# Refining a three-helix minibinder against a rhodanese-related sulfurtransferase

The target is a rhodanese-related sulfurtransferase from Rhodobacterales, and the sequence used here may be a single domain of it. Proteins of this family typically carry sulfur on a reactive cysteine.

Target sequence: MKRLLLALAAAVQVVAPAARAGDVVTLAPAAQDLERGEALVVDIREPSEWRETGVLPNAVLVPFRDADSFLAQVGPRLKPGQPIALICRSGRRSAAAAAAIAGRSEHPVVNVAGGMVRLMHEGYRPAPCPVC

The site combines three kinds of surface. The target's Glu49 and Glu52 supply negative charge beside Thr53. Its Arg45, Arg89, Arg92, Arg93 and Arg125 supply positive charge. Met116, Val117 and Met120 form a greasy patch, edged by His121 and the loop from Gly123 to Pro126.

The binder is a 64-residue minibinder made mostly of helix. Every structure and every effect on binding described below was computed by a prediction model; none was measured at the bench.

Starting binder sequence: PIMTFFEFLRREEERRRAAGLPAENPEEAFSDDSPESIRRGNEYMRMWLEHVREEEKKREEKKQ

Modelled complex:
């Protein structure tokens, strides 16, 4: 009787829960939390919108064109494990952008619900655009 | 105290109605991202920022 069916139980390490690195979390933080939080806040609106309405003063200003160009521009500014928080005018463009980059980034992605208009409805006054 | 953007939009809607101007719900400018909606919404946001700046200027003048 041949006993050649040794199941090698390789110790397959369970992959760390980095599976969430590709996920999008939609949050509605206050402006103070965006300013003092650990996330890299990225304003993805067009430059004319930054000029007309102002910006969060700590935000990186990068219009969203596509995932590859966006990640190339933002990547050098990211610390290891730092979340990317995307903000636009009303939250729709940033939701689409978050979905586009989530599977392509090792950083957690946050969509800022309601965008700049929600922050302003809550009384936040954007700062003048520093590069406009 | 300086009014929030929400309060400002409510006041502007009331001012338009009282002046007999065409009715307009400012929140409709934030219902989509069409070029016209973005233009109108950004205009309201700019108007509020100008209002805030003028109010701050008045407060500074009172302090001497």

Each step below altered the current parent, the best design up to that point.

## Step 1: E27S/R46Q/V52R

This step made one swap on the binder's second helix, E27S, and two on its third, R46Q and V52R. The triple variant was a far poorer predicted binder, so the parent stayed. In the parent, the binder's Arg46 paired with the target's Glu52, Val52 packed against the target's Arg125, and Glu27 only grazed His121. The model could not place the variant with confidence. A likely reason is charge: R46Q gave up a positive partner for a glutamate, while V52R set a positive side chain near an arginine.

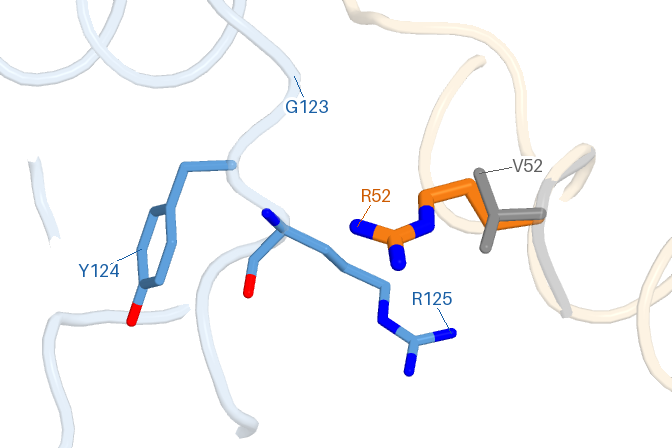
Close-up of V52R, laid onto the earlier design's pose, with the old side chain gray, the new one orange and the target's Gly123, Tyr124 and Arg125 blue. Throughout, dashed lines are the polar contacts of just the one model drawn; the text follows the consensus of the predictions, so the two can differ.

## Step 2: S31Y/L49H

Here the binder's Ser31, on helix 2, became tyrosine, and Leu49, on helix 3, became histidine. The pair was predicted to bind far more weakly, and the parent was kept. Ser31 had bonded to the target's Arg92 through its backbone, and Leu49 had packed on Thr53 and Arg125. No reliable placement emerged for either new side chain. Histidine can carry positive charge, which may sit poorly near Arg125, but the two swaps were not separated.

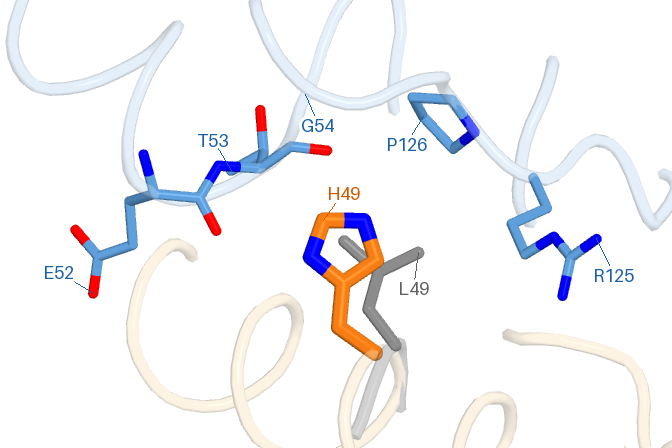
Close-up of L49H, laid onto the earlier design's pose, with the target's Glu52, Thr53, Gly54, Arg125 and Pro126.

## Step 3: F5L/E27V

The swaps were F5L on the binder's first helix and E27V on its second. Together they brought a large predicted loss, leaving the parent in place. Phe5 had packed on the target's Val117, Met120 and His121, whereas Glu27 had made only slight contact with His121. The variant's binding pose was uncertain. Leucine is greasy but lacks an aromatic ring, so lost aromatic surface may have contributed.

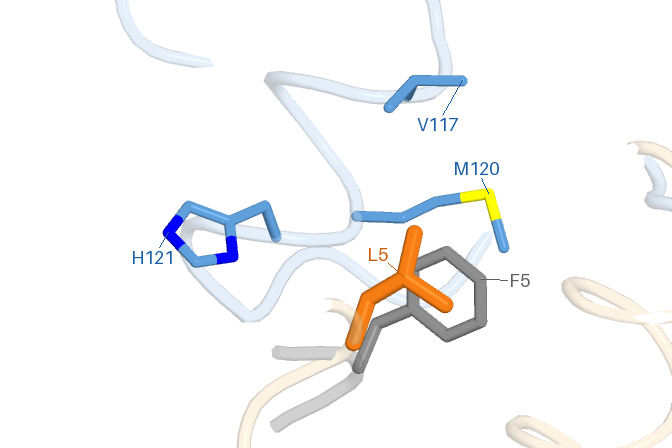
Close-up of F5L, with the target's Val117, Met120 and His121.

## Step 4: N42K/W48Q

Both swaps fell on the binder's third helix: Asn42 to lysine and Trp48 to glutamine. The result was a much poorer predicted binder, and the parent did not change. Asn42 had packed on the target's Glu49, Glu52 and Thr53; Trp48 had covered Met120, Tyr124 and Arg125. The model settled on no trustworthy pose. Lysine should suit two nearby glutamates by charge, so the lost tryptophan surface is the easier suspect, though nothing here isolates it.

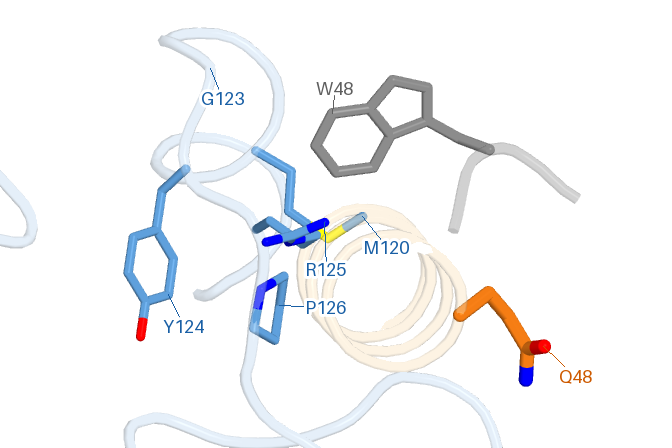
Close-up of W48Q, laid onto the earlier design's pose, with the target's Met120, Gly123, Tyr124, Arg125 and Pro126.

## Step 5: L9A/E56L

L9A trimmed a side chain on the binder's helix 1, and E56L replaced a charged one on helix 3. The double variant was predicted to bind more weakly, a plain loss, and the parent remained. The binder had shifted to a different pose. Glu56 had formed a salt bridge with the target's Arg125, while Leu56 packed instead on Lys79 and Gln82; Ala9 lost the faint touch Leu9 had made on His121. Removing the negative partner of Arg125 may have helped loosen the original arrangement.

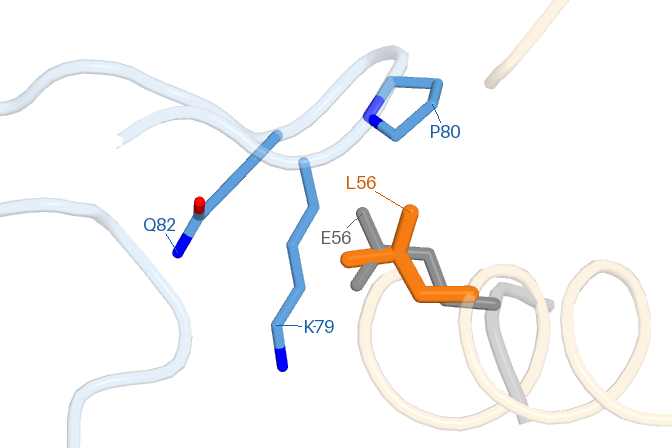
Close-up of E56L, with the old binder laid onto the new pose and the target's Lys79, Pro80 and Gln82.

## Step 6: E27Q/D33V/E56T

Three acidic binder residues were replaced: Glu27 on helix 2, Asp33 in the following loop and Glu56 on helix 3. This was a severe predicted loss, and the parent carried on. Asp33 had bridged to the target's Arg89 and packed on Arg92, and Glu56 had bridged to Arg125. The variant had no dependable pose. Neither valine nor threonine can replace a negative charge beside arginine, which probably mattered.

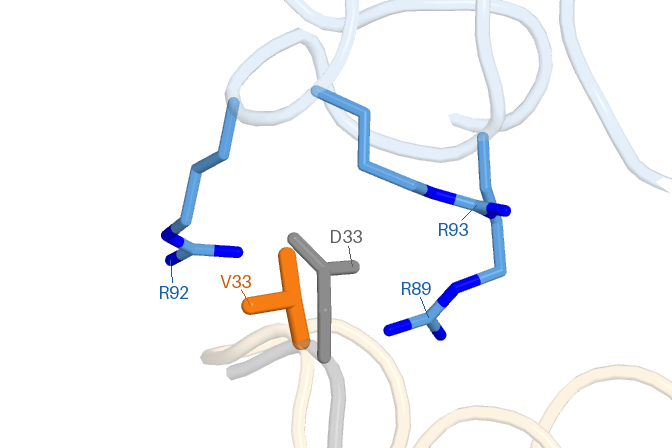
Close-up of D33V, laid onto the earlier design's pose, with the target's Arg89, Arg92 and Arg93.

## Step 7: F5Y/E27D/A29L

On the binder's helix 1, Phe5 became tyrosine; on helix 2, Glu27 became aspartate and Ala29 became leucine. The combination was a far poorer predicted binder, so its parent was retained. Phe5 had packed on the target's Val117, Met120 and His121, and Ala29 had bonded to Arg89 through its backbone. The model gave no firm placement. Tyrosine keeps the ring but adds a polar hydroxyl, possibly unwelcome against that greasy patch; the other two swaps cloud the reading.

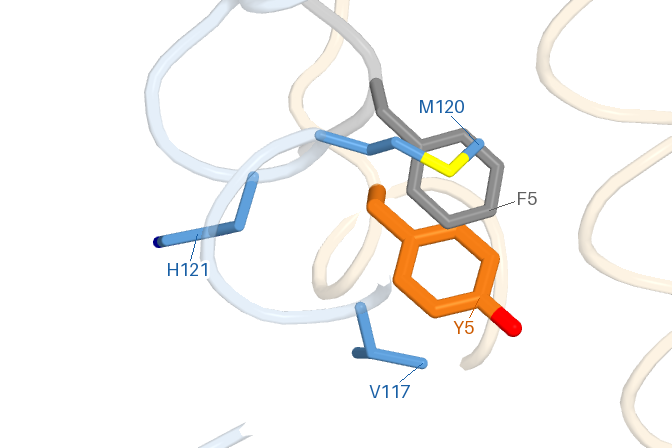
Close-up of F5Y, with the target's Val117, Met120 and His121.

## Step 8: F30W/W48V

This step enlarged one aromatic residue on the binder's helix 2, F30W, and replaced another on helix 3, W48V. The variant was predicted to bind far more weakly, and the parent stood. Phe30 had packed on the target's Val117 while its backbone bonded to Arg92. Trp48 had packed on Met120, Tyr124 and Arg125. With no confident placement, the cause stays open, but valine offers much less surface than tryptophan.

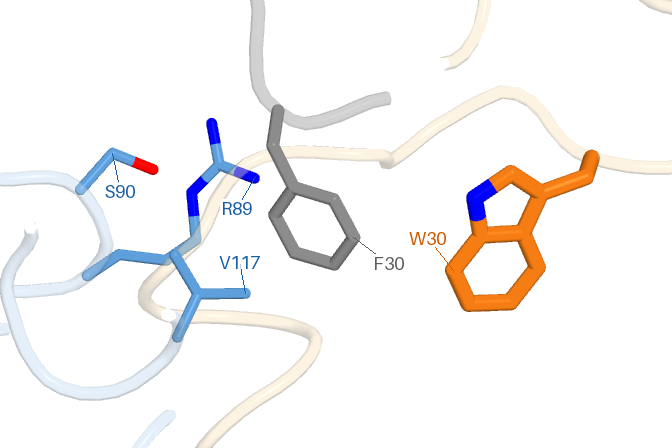
Close-up of F30W, laid onto the earlier design's pose, with the target's Arg89, Ser90 and Val117.

## Step 9: F5H/E27I/G41E

The swaps were F5H on the binder's helix 1, E27I on helix 2 and G41E on helix 3. They produced a large predicted loss, and the parent was unchanged. Phe5 had packed on Val117, Met120 and His121 of the target; Glu27 and Gly41 had made only marginal contact, with His121 and Arg89. The pose was again unreliable. Histidine is aromatic but more polar than phenylalanine, a plausible weakness here. Glutamate near Arg89 looks favorable by charge, so the old contacts do not explain any harm from G41E.

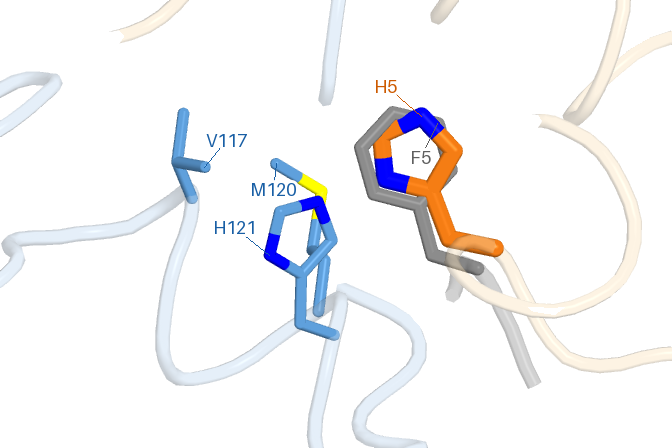
Close-up of F5H, with the target's Val117, Met120 and His121.

## Step 10: F30E/E43D/L49P

F30E altered the binder's helix 2, while E43D and L49P altered helix 3. The triple variant was a far poorer predicted binder and did not replace the parent. Phe30 had packed on the target's Val117, Leu49 on Thr53 and Arg125, and Glu43 had barely met Glu52. The model found no pose it could support. Proline tends to disrupt a helix, so L49P may have disturbed more than its own contacts.

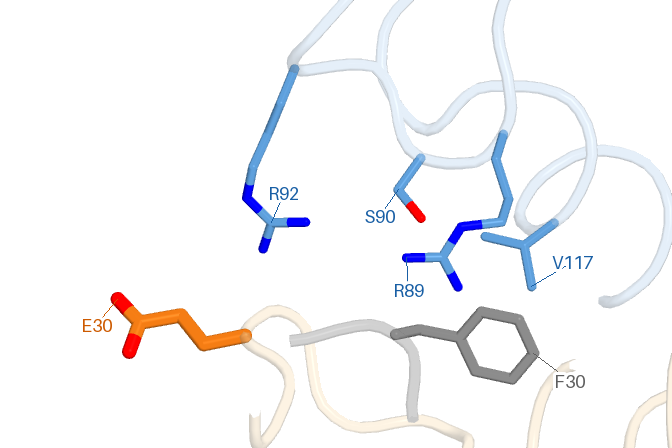
Close-up of F30E, laid onto the earlier design's pose, with the target's Arg89, Ser90, Arg92 and Val117.

## Step 11: F6S/A29L/E43K

Here Phe6 on the binder's helix 1 became serine, Ala29 on helix 2 became leucine, and Glu43 on helix 3 became lysine. The triple variant was a much better predicted binder and became the new parent. Phe6 had packed on the target's His121; Ser6 formed a hydrogen bond with it instead. Residue 29 kept its backbone bond to Arg89, and residue 43 still only brushed Glu52. Elsewhere, the binder's Asp33 gained a salt bridge with Arg93. Better polar and charged pairing may underlie the gain, but the swaps came together and none can claim it.

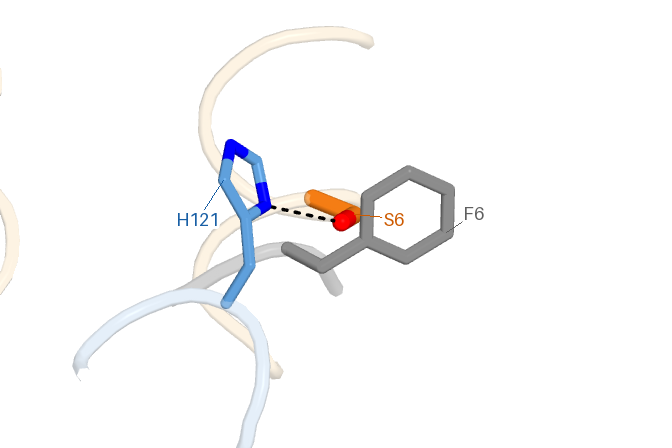
Close-up of F6S, with the target's His121.

## Step 12: S6L/N42I/L49Q

The new parent received S6L on the binder's helix 1, plus N42I and L49Q on helix 3. The variant was predicted to bind far more weakly, and the parent held. Ser6 had hydrogen-bonded to the target's His121, Asn42 to Glu49, and Leu49 had packed on Thr53, Met120, Arg125 and Pro126. No confident pose replaced these contacts. Leucine and isoleucine cannot make side-chain hydrogen bonds, which may account for part of the loss.

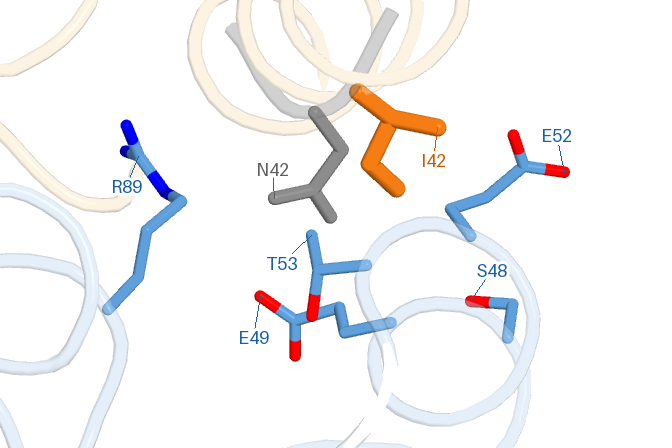
Close-up of N42I, with the target's Ser48, Glu49, Glu52, Thr53 and Arg89.

## Step 13: G41S/L49Q

Both swaps lay on the binder's third helix: Gly41 to serine and Leu49 to glutamine. The pair was a better predicted binder, a plain gain, and became the parent. Gly41 had barely met the target's Arg89; Ser41 hydrogen-bonded to it. Gln49 gave up packing on Arg125 and Pro126, kept Met120, and gained a side-chain hydrogen bond to the backbone of Thr53. The added polar contacts plausibly helped, though the share of each swap is unknown. L49Q had also been part of step 12, so its company evidently matters.

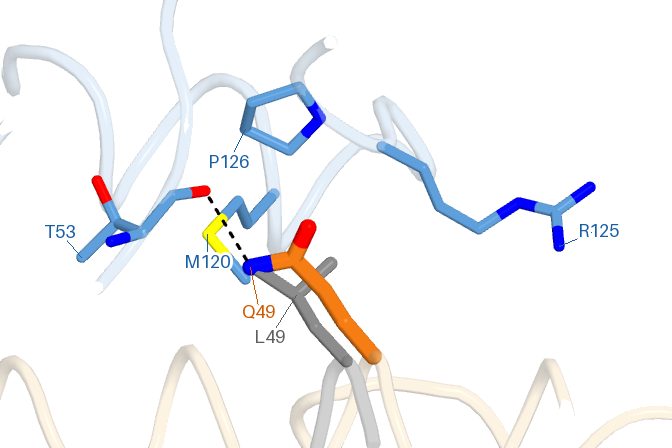
Close-up of L49Q, with the target's Thr53, Met120, Arg125 and Pro126.

## Step 14: S31A/N42I

S31A shortened a side chain on the binder's helix 2, and N42I made one on helix 3 greasy. This brought a large predicted loss, and the parent stayed. Residue 31 touched the target's Arg92 only lightly before and after. Ile42 still packed on Glu49, Glu52 and Thr53, but Asn42's hydrogen bond to Glu49 was gone. Losing that polar partner is the clearest contact-level reason, although S31A was present too.

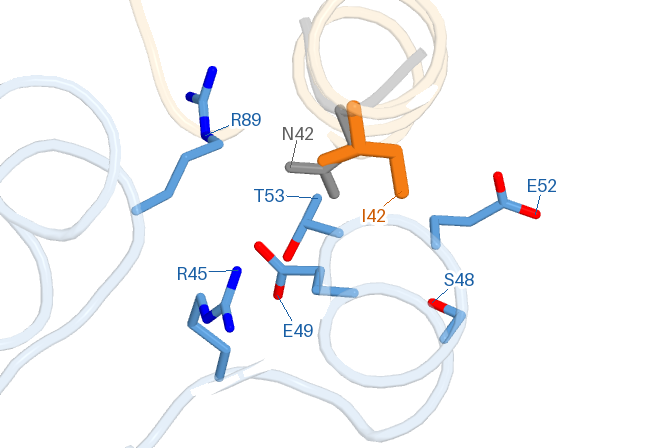
Close-up of N42I, with the target's Arg45, Ser48, Glu49, Glu52, Thr53 and Arg89.

## Step 15: S37N/N42I/K63Q

All three swaps were on the binder's helix 3, with K63Q near its far end. The variant was a far poorer predicted binder, and the parent was kept. Residue 37 grazed the target's Arg89 in both versions, and residue 63 had no lasting contact in either. Ile42 again kept its packing but not the hydrogen bond to Glu49. That missing bond fits the loss without proving its cause.

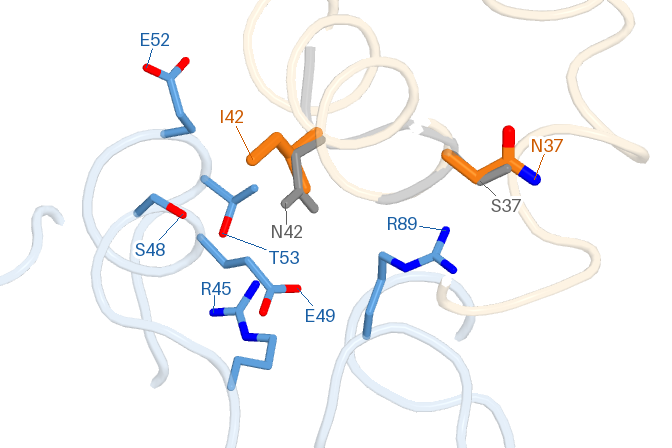
Close-up of N42I and S37N, with the target's Arg45, Ser48, Glu49, Glu52, Thr53 and Arg89.

## Step 16: F5M/I38L/R46N

F5M changed the binder's helix 1; I38L and R46N changed helix 3. The combination was predicted to bind far more weakly, so the parent remained. Phe5 had packed on the target's Met120 and His121, Ile38 on Glu49 and Arg89, and Arg46 had formed a salt bridge with Glu52. The model lost confidence in the pose. Asparagine has no positive charge to offer Glu52, a likely cost. Leucine is so like isoleucine that the contacts say little about I38L.

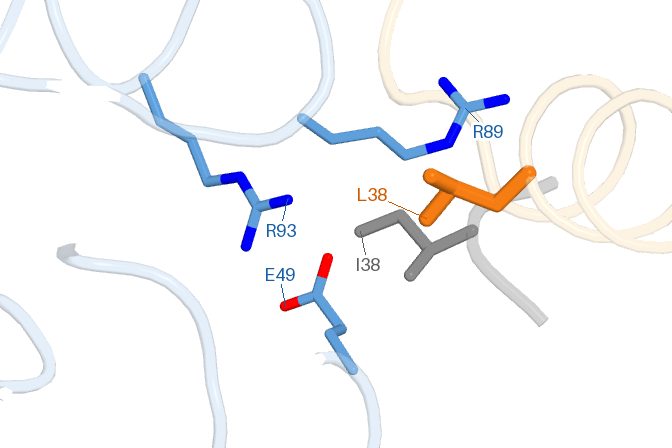
Close-up of I38L, with the target's Glu49, Arg89 and Arg93.

## Step 17: S37N/N42I

This pair repeated two helix 3 swaps from step 15, without K63Q. It was again a far poorer predicted binder, and the parent did not move. K63Q was therefore not needed for a large loss. Asn37 still only skimmed the target's Arg89. Ile42 packed on Glu52 and Thr53 but lost both its packing on Glu49 and the hydrogen bond there, consistent with a need for polarity at this spot.

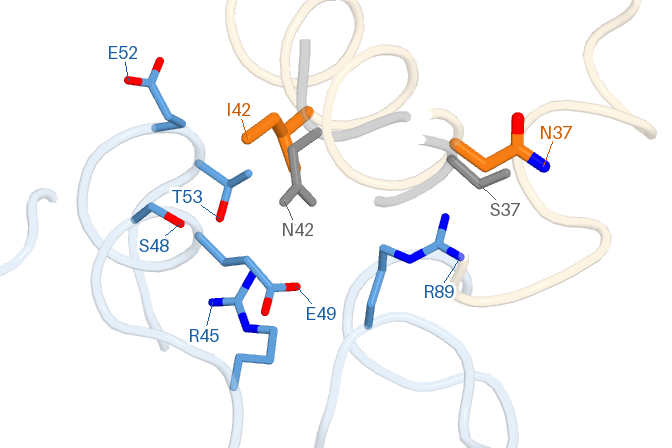
Close-up of N42I and S37N, with the target's Arg45, Ser48, Glu49, Glu52, Thr53 and Arg89.

## Step 18: N25T/N42I

N25T changed a loop residue of the binder, alongside N42I on helix 3. The pair gave a plain predicted loss, smaller than in step 17, and the parent survived. Residue 25 had no stable target contact before or after. Ile42 kept its packing on Glu49, Glu52 and Thr53 but not the hydrogen bond to Glu49, again the likeliest weakness. The contacts do not explain why this loss was milder.

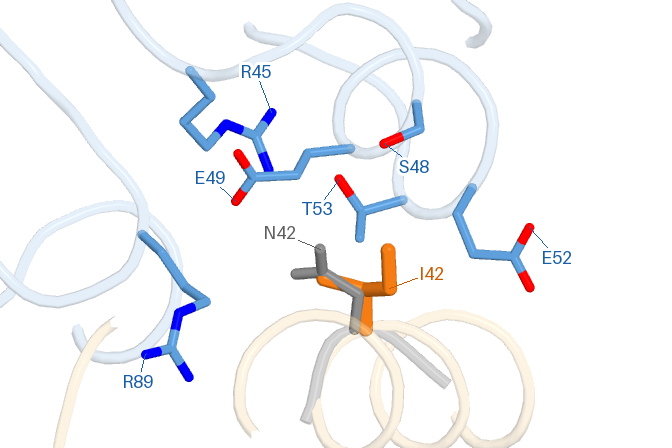
Close-up of N42I, with the target's Arg45, Ser48, Glu49, Glu52, Thr53 and Arg89.

## Step 19: N42I/R53E

Both swaps were on the binder's helix 3, with R53E reversing a charge. The variant was predicted to bind far more weakly, and the parent was retained. Residue 53 made no steady target contact in either form. Ile42 packed as Asn42 had, without the hydrogen bond to Glu49. Ser6 gained a backbone hydrogen bond to the target's His121, while Met45 lost its packing on Met116. The missing bond at position 42 may outweigh the one gained, but R53E leaves that uncertain.

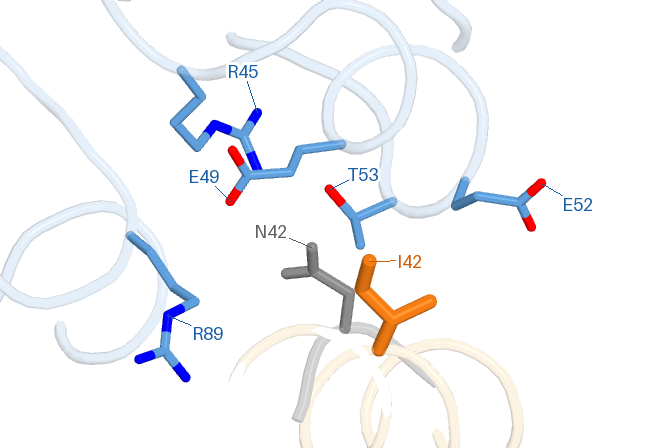
Close-up of N42I, with the target's Arg45, Glu49, Glu52, Thr53 and Arg89.

## The final design

The best design was the one from step 13. It carried F6S/A29L/G41S/E43K/L49Q relative to the start and was a far better predicted binder, with a confidently modelled interface.

Final binder sequence: PIMTFSEFLRREEERRRAAGLPAENPEELFSDDSPESIRRSNKYMRMWQEHVREEEKKREEKKQ

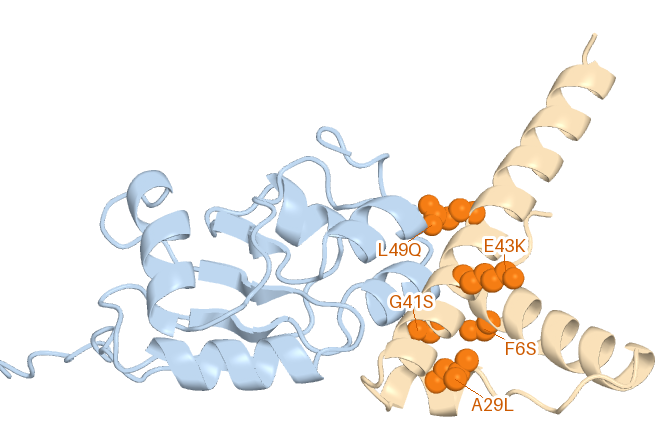
The whole final complex, with the target pale blue, the binder pale orange and the side chains that differ from the start shown as orange spheres.

## What this target wants from a binder

The predictions favor a greasy, aromatic core beside the target's Met120 and Val117. The binder's Phe5, Phe30 and Trp48 supply it, with Met45 packing alongside. Every replacement tried at the three aromatic positions fell in a losing combination, including tyrosine and histidine at position 5 and tryptophan at position 30. None was tested alone, so keeping the original residues is the cautious choice.

Around that core, the predictions favor matched charges: Asp33 facing the target's Arg89 and Arg92, Glu56 facing Arg125, and Arg46 facing Glu52. Neutral swaps at these positions always accompanied losses, as did a positive side chain at position 52, near Arg125.

Small or polar side chains suit several edges. Asn42 deserves most care: N42I lost in all six combinations that held it, and wherever the pose was clear, the hydrogen bond to Glu49 had vanished. Ser6 can bond to His121, Ser41 to Arg89, and Gln49 to the backbone of Thr53. At position 49, histidine and proline appeared only in losing sets, while glutamine appeared in one loss and one gain.

Some positions remain unsettled. A29L featured in both a loss and a gain, so its effect seems to depend on its partners. Five different swaps of Glu27 all sat in losing sets, yet its contact with His121 was too slight to explain why. The predictions favor preserving the aromatic core and charge pairs first, then adding polar contacts at the rim.